Mutations in a minibinder against an Aliikangiella CinA family protein

The target is a CinA family protein from Aliikangiella: MQKIVSQLSVRLIFKQLKVATVESCTGGFIGKALTDQAGSSQWFAGGLITYTNESKTQLADVAPDLIEKYGAVSLEVADAMARGAQRHFPGCVSVAVTGVAGPDGGTPDKPVGTVCIATCLNGRVNAKKFLFEGNREQVRESTVDQALEMVLADIEKK

The starting binder is: FEELMEEVKRRVPGLELTTENLRLLRRAYEIFRRSGEADALFMEAVLEQARELRDEARRRRARQ

Modelled complex:
């Protein structure tokens, strides 16, 4: 976690970019990881905590029909969350996470540990689905690590 | 800062820094120095960025 944040912050300074977050299952954990280091206003613009389905719509512009059709834990909703952040944080790379951290809430189709992560930069979205092992805290920690890795990969391509 | 740059140049031979890249590196150093986090993780991050700058310059020369 600290290693990836150090790498990402230096890259963001050189790219003259900031990251914005849209968090569901992580509850603010990505924002915490990004702000543990003093001076973080140089690489972190802010974030949305869209914990409920209603807040995904209200804060990140996720269409209610999209949540109804695909579920809150889906590539489609993660994509929409990352795109929705761009209205609030134009010019940033945004990262959105939505998943089932457990211990309850899993289904056969989306078991506990299922997390969808999407990044958006310059109108381009990359979205991936993961199945993380472990308890609630471990799933949330793995989500933070993977979200930051995806941001790093996305900004490297530019 | 001078000590950082001596180590970077030693660890990344062939590095050529533009004025702008040197400015950005100093900015990163000043941010991390104020935090008290000028540690091994910061050095590793700087070295990786320096290697990328060198690789980009080599790719640019190879295409011209």
């Amino acid at each position: 976690m600290q290693k990836i944040v150090s790498q990402l912050s230096v890259r963001l300074i050189f790219k003259q970019l900031k990251v914005a977050t849209v968090e569901s299952c992580t509850g603010g954990f990505i924002g915490k990881a990004l702000t543990d280091q003093a001076g973080s206003s140089q690489w972190f613009a802010g974030g949305l905590i869209t914990y409920t389905n209603e807040s995904k719509t209200q804060l990140a512009d996720v269409a209610p029909d999209l949540i109804e059709k695909y579920g809150a834990v889906s590539l489609e909703v993660a994509d929409a969350m990352a795109r929705g952040a761009q209205r609030h944080f134009p010019g940033c790379v945004s990262v959105a996470v939505t998943g089932v951290a457990g211990p309850d809430g899993g289904t056969p189709d989306k078991p506990v540990g299922t997390v969808c992560i999407a990044t958006c930069l310059n109108g381009r979205v990359n979205a991936k689905k993961f199945l993380f092992e472990g308890n609630r805290e471990q799933v949330r920690e793995s989500t933070v690590d993977q979200a930051l890795e995806m941001v790093l990969a996305d900004i490297e391509k530019k | 800062f001078e000590e950082l740059m001596e180590e970077v140049k030693r660890r990344v031979p062939g590095l050529e820094l533009t004025t702008e890249n040197l400015r950005l590196l100093r900015r990163a150093y000043e941010i991390f120095r104020r935090s008290g986090e000028a540690d091994a993780l910061f050095m590793e991050a700087v070295l990786e960025q320096a290697r990328e700058l060198r690789d980009e310059a080599r790719r640019r020369r190879a295409r011209q």

Every structure and outcome here is a computed prediction, and binding has not been measured.

Variant 1 changes the binder's I to D at position 31, R to E at 54 and E to R at 56, and predicted binding is weaker than for the starting design. I31, on helix 2, rests against target Q42, while the other two have no steady contact. Putting a charge in place of that nonpolar side chain is the likeliest cause, though the variant cannot be placed reliably on the target.

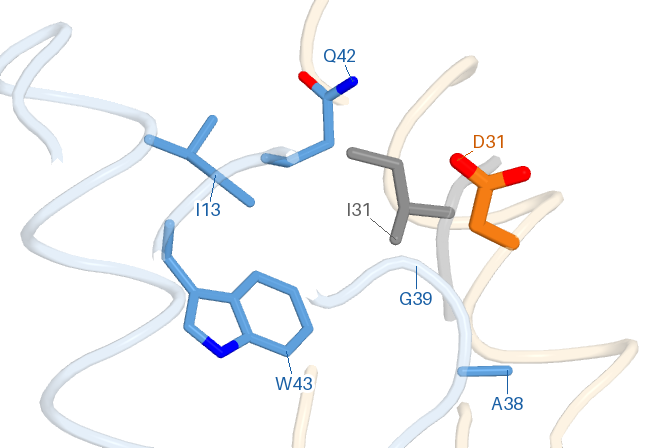
I to D at position 31, overlaid on the earlier pose near target Q42 and W43, with the old side chain gray, the new one orange and target residues blue. Each close-up shows one of several predicted models, with close polar atoms joined by dashes; the discussion ignores those that don't recur across predictions.

Variant 2, with I to L at position 31, E to G at 37 and E to K at 52, is disfavored by the calculation. The binder's loop residue E37 originally touches target Q37, and E52 grazes target R11. Leucine keeps position 31 nonpolar but alters its branching. With the new contacts uncertain, no single mutation can be blamed.

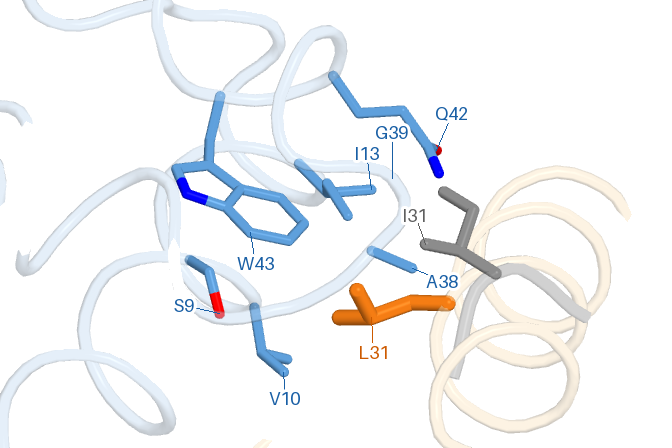
I to L at position 31, near target I13, Q42 and W43.

Variant 3 makes I to T at position 31, E to Q at 44 and A to G at 45, and is predicted to destabilize the complex. No dependable pose emerges. On helix 3, glutamine cannot keep E44's salt bridge to target K3, and glycine lacks the methyl group that A45 sets against target S6, Q7 and V10.

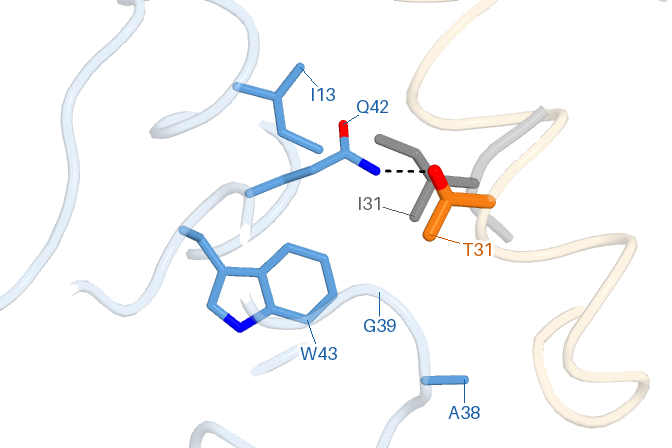
I to T at position 31, near target Q42 and W43.

In variant 4, with E to Y at position 20, A to Y at 45 and E to P at 48, the modelled interaction gets weaker. E20 and E48 only skim the target beforehand, and the new arrangement is unresolved. Tyrosine may overfill alanine's space, and proline probably disrupts helix 3.

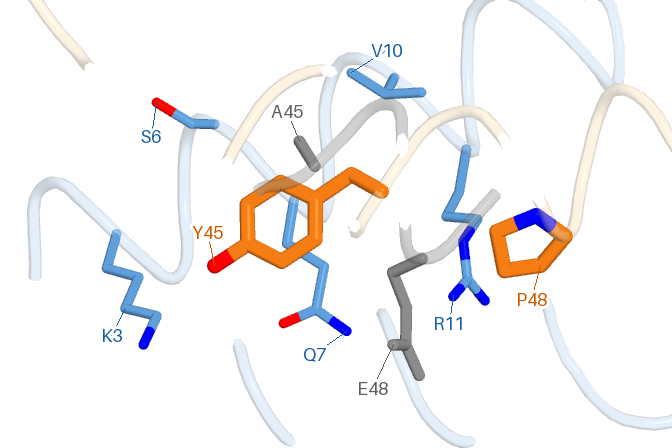
A to Y at position 45 and E to P at 48, near target Q7, V10 and R11.

Variant 5 combines L to I at position 24, F to N at 42 and E to L at 52, and is predicted to impair binding. L24 normally lies against target F14 and Q16, and the binder's F42 against target V10. The new contacts are unknown, but a small, polar asparagine seems a poor cover for valine.

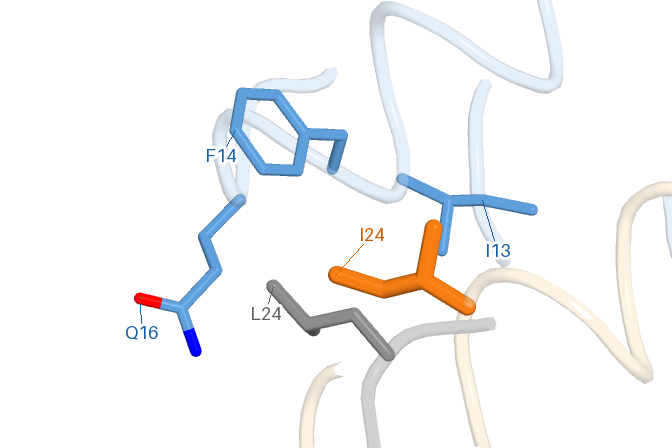
L to I at position 24, near target F14 and Q16.

Variant 6 brings N to I at position 21, I to E at 31 and Q to E at 49, and the calculation disfavors it. In the running best, N21 touches target F14, while Q49 meets target V10 and F14 and hydrogen bonds to target R11. Partly burying new carboxylates could be costly, though there is no reliable pose to check.

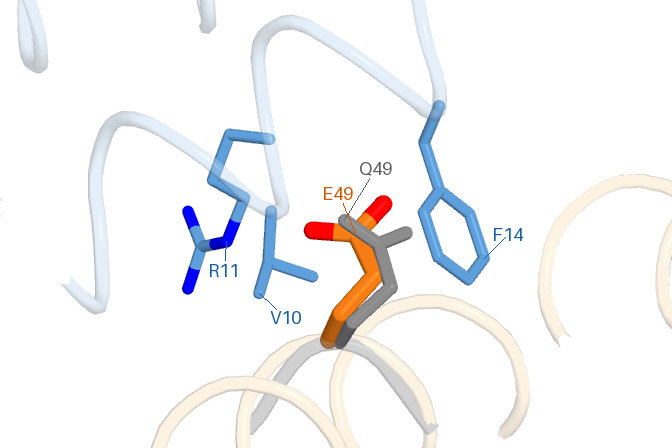
Q to E at position 49, near target V10, R11 and F14.

With N to E at position 21, E to I at 44 and Q to Y at 49, variant 7 has weaker predicted binding. Its placement is uncertain, but isoleucine forfeits the charge pairing with target K3, and tyrosine may not reproduce glutamine's hydrogen bond to target R11.

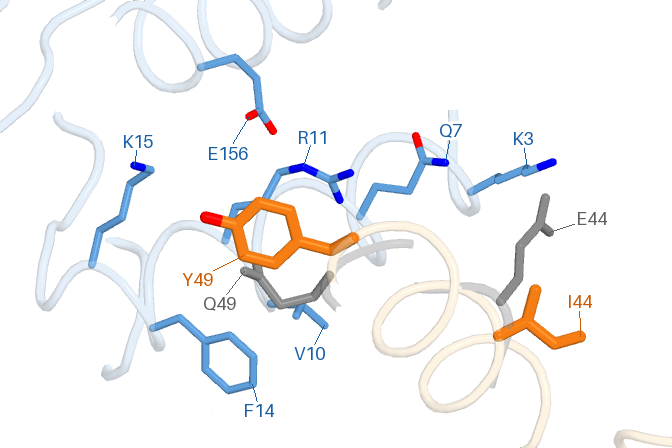
Q to Y at position 49 and E to I at 44, near target K3, R11 and F14.

Variant 8 changes L to V at position 25, E to Q at 37 and E to Q at 44, which is predicted to destabilize the complex. The model settles on no clear pose. Valine may fall short of target F14, which L25 reaches, and the charge facing target K3 is again removed.

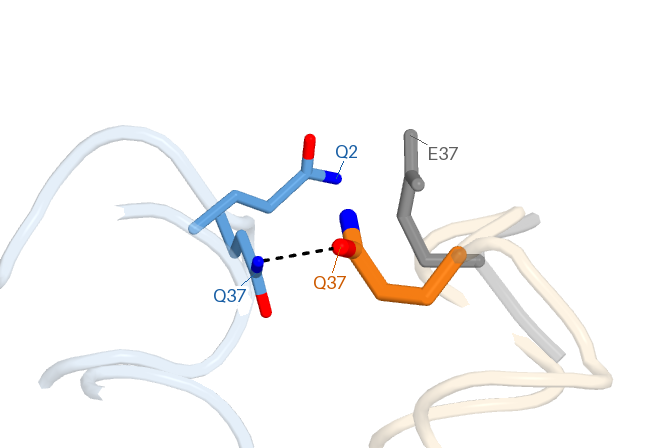
E to Q at binder position 37, near target Q2 and Q37.

Variant 9 carries L to V at position 24, L to Y at 25 and E to Q at 37, and the modelled interaction weakens. Both leucines originally lean on target F14. Shrinking one and enlarging the other plausibly spoils that fit, although the resulting contacts cannot be read.

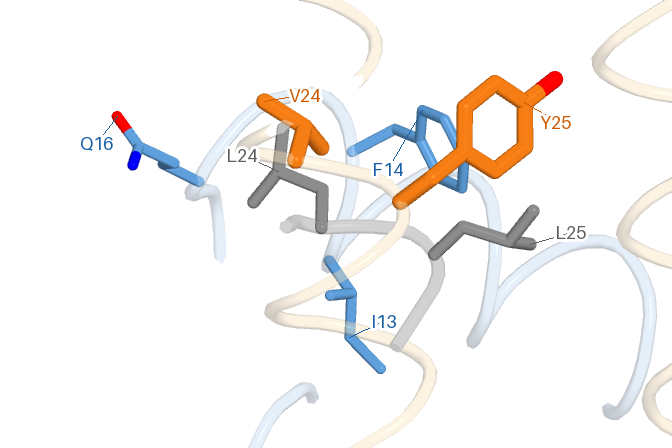
L to V at position 24 and L to Y at 25, near target I13, F14 and Q16.

Variant 10, with E to P at position 37, E to W at 44 and E to Y at 48, is predicted to impair binding. Its pose is doubtful. Bulky rings replace acids near target K3 and R11, presumably sacrificing charge attraction, and proline restricts the loop.

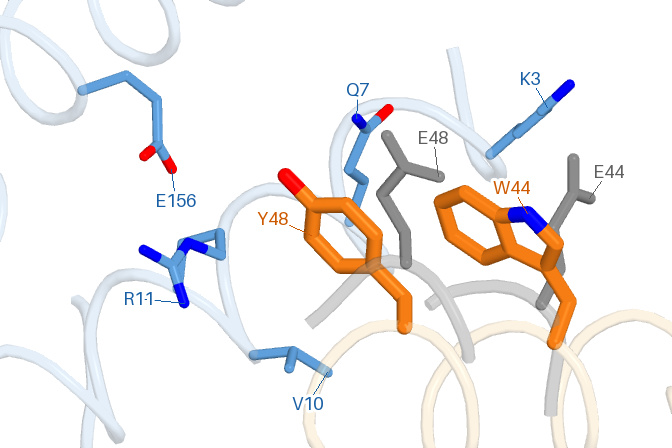
E to Y at position 48 and E to W at 44, near target K3, Q7 and R11.

Variant 11 makes I to D at position 31, A to R at 38 and Q to K at 49, and is disfavored, leaving the starting design as the running best. The binder's A38 has no steady contact to lose. No trustworthy pose results, but lysine may repel target R11, and aspartate again removes nonpolar surface facing target Q42.

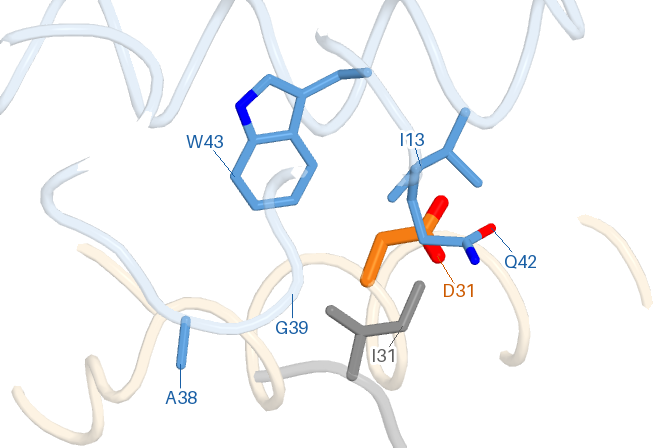
I to D at position 31, overlaid on the earlier pose near target Q42 and W43.

Variant 12 combines L to F at position 4, N to E at 21 and E to G at 37. Predicted binding is much stronger, and all three carry forward in the new running best. Position 4, on helix 1, has no steady target contact before or after, E21 only grazes target F14, and G37 gives up the contact with target Q37.

Elsewhere, E20 and R23 gain hydrogen bonds to target Q16, and I31 reaches target Q37. A28 leaves target I13, and F32 leaves target V10 and W43. A more flexible loop or altered internal packing may let helix 2 settle differently, but the contacts do not clearly explain so large a gain. The mutations at 21 and 37 each appear in an earlier, disfavored variant, and the one at 4 is not isolated, so credit belongs to the combination.

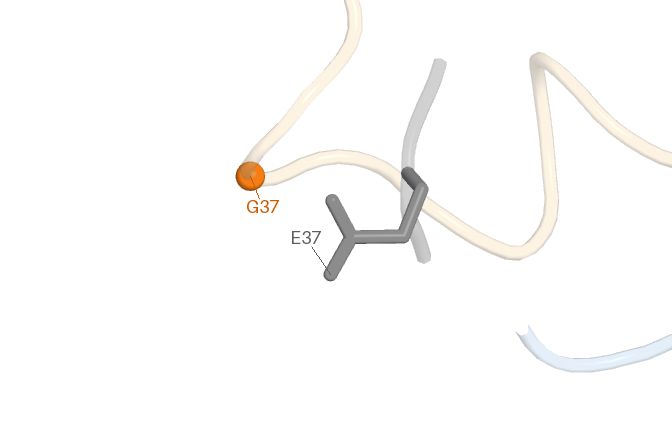
E to G at position 37, with the old binder overlaid on the new pose and no target residue near enough to draw.

Variant 13 adds E to K at position 21, L to V at 25 and A to I at 45 to this running best, and is predicted to destabilize the complex greatly. The new contacts are undetermined. Branched isoleucine may crowd target S6 and V10, where alanine fits, while valine again shortens the reach toward target F14.

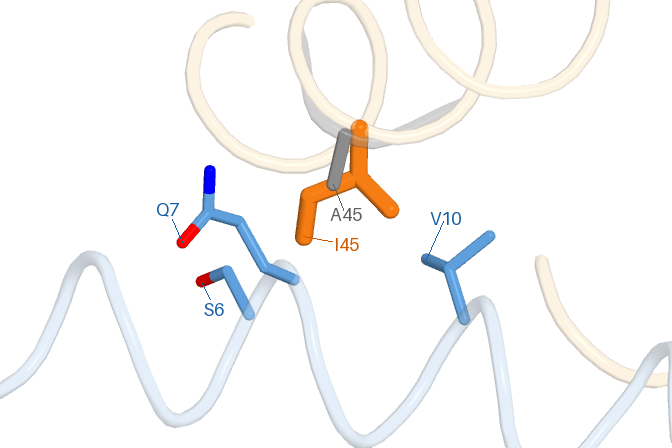
A to I at position 45, overlaid on the earlier pose near target S6, Q7 and V10.

In variant 14, with F to Y at position 42, A to I at 45 and E to D at 48, the modelled interaction gets far weaker. Beforehand, the binder's F42 and A45 both touch target V10, and E48 hydrogen bonds to target Q7. Extra bulk around that valine is a plausible cause, though no firm pose confirms it.

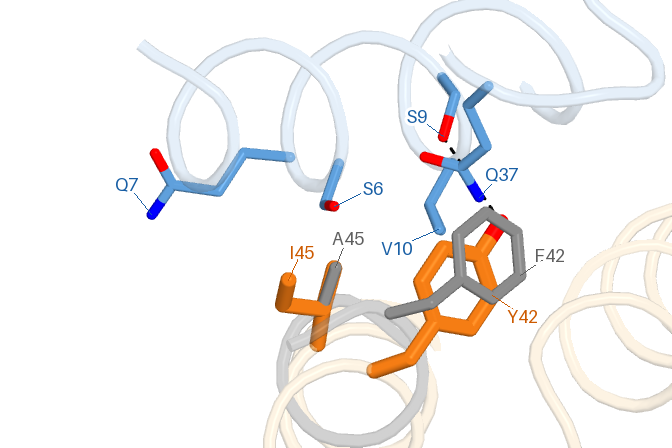
A to I at position 45 and F to Y at 42, near target S6, Q7 and V10.

Variant 15 changes L to E at position 24, S to P at 35 and L to P at 53, and is strongly disfavored by the calculation. It cannot be placed with confidence. Two leucines that contact target F14 are gone, as is the serine against target Q37, and the prolines may distort helices 2 and 3.

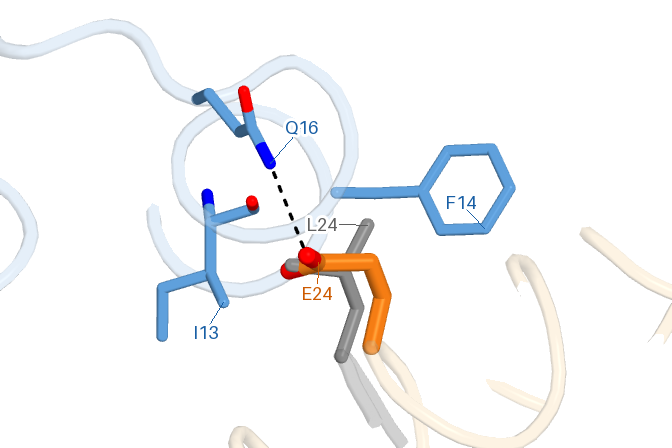
L to E at position 24, near target I13, F14 and Q16.

With R to I at position 23, F to Q at 42 and E to W at 48, variant 16 has far weaker predicted binding. Its geometry is unresolved, but it replaces hydrogen bond partners of target Q16 and Q7 and the ring against target V10, any of which could matter.

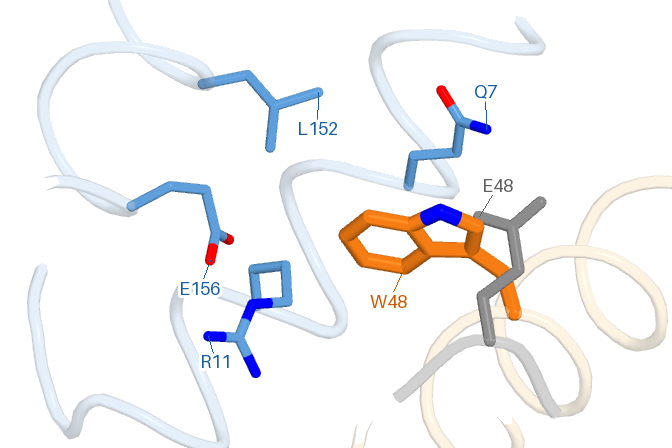
E to W at position 48, near target Q7 and R11.

Variant 17 makes M to L at position 5, R to K at 27 and E to D at 48. It is predicted to improve binding and becomes the running best. Position 5 still has no steady target contact. K27 only brushes target I13 and Q42, whereas arginine hydrogen bonds to the latter, and D48 keeps the hydrogen bond to target Q7. A45 also gains contact with target Q7, and E56 forms a salt bridge to target K158. The shorter acid may draw helix 3 closer, but its effect is not isolated, and it does not rescue variant 14.

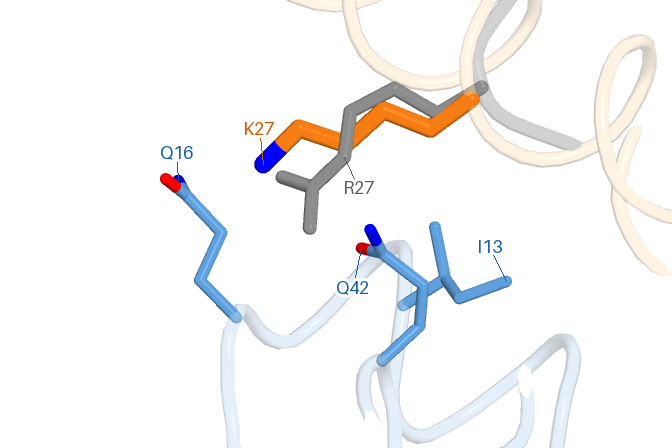
R to K at position 27, near target I13, Q16 and Q42.

Variant 18, with F to H at position 32, A to D at 38 and L to I at 53, is predicted to stabilize the complex, and all three mutations are kept. H32 lightly touches target Q37, whereas F32 has no steady partner in the preceding design. Binder position 38 still lacks one, and I53 retains leucine's contact with target F14. R23 loses its hydrogen bond to target Q16, and I31 its contact with target G39. These changes do not account for the gain.

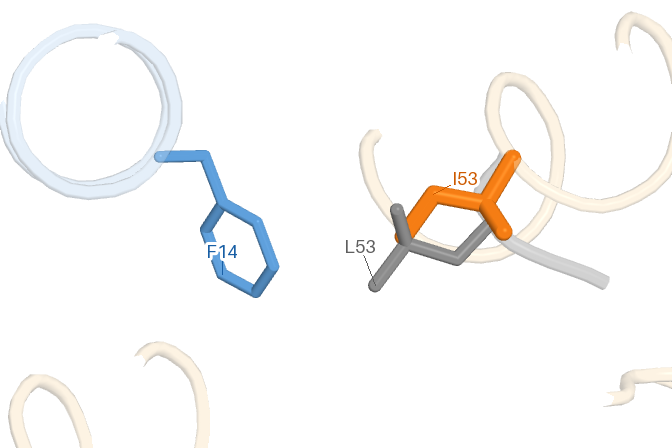
L to I at position 53, beside target F14.

The overall best is variant 18, with far stronger predicted binding than the start and a confidently modelled interface: FEEFLEEVKRRVPGLELTTEELRLLRKAYEIHRRSGGDDALFMEAVLDQAREIRDEARRRRARQ

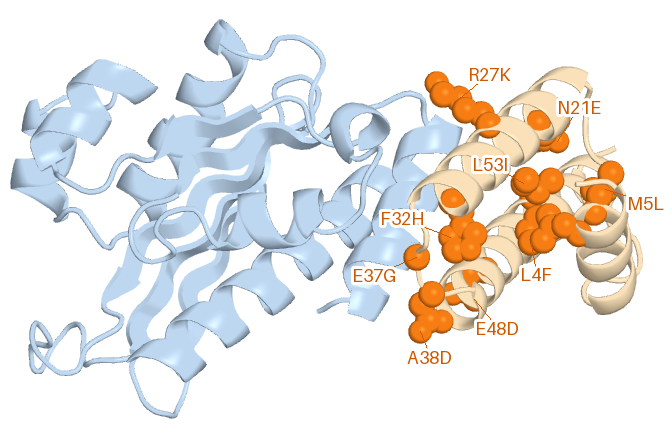
The final complex, with the target pale blue, the binder pale orange and side chains that differ from the start as orange spheres.

The predictions favor a binder whose helices 2 and 3 cover the nonpolar patch of target V10, I13 and F14. Aliphatic side chains at binder positions 24, 25 and 53 surround target F14, alanine at 28 meets target I13, and phenylalanine at 42 and alanine at 45 cover target V10. Isoleucine at 31 lies against target Q42 and W43, and leucine at 41 against target Q2 and K3. Around these, the favored polar partners are an acid at 44 for target K3, an acid at 48 for target Q7, glutamine at 49 for target R11, serine at 35 for target Q37, and a long hydrogen bond donor at 27, where lysine does bond to target Q42 in the final model.

The calculation disfavors variants that put proline in the contacting helices, change the size of A45, remove the charge at 44, place polar residues at 42, or replace L24, L25, I31 or Q49, in some cases even conservatively. Because every variant changes several positions, these are inferences from combinations. The favored variants all leave those residues intact and alter the edges of the interface, the loop or helix 1.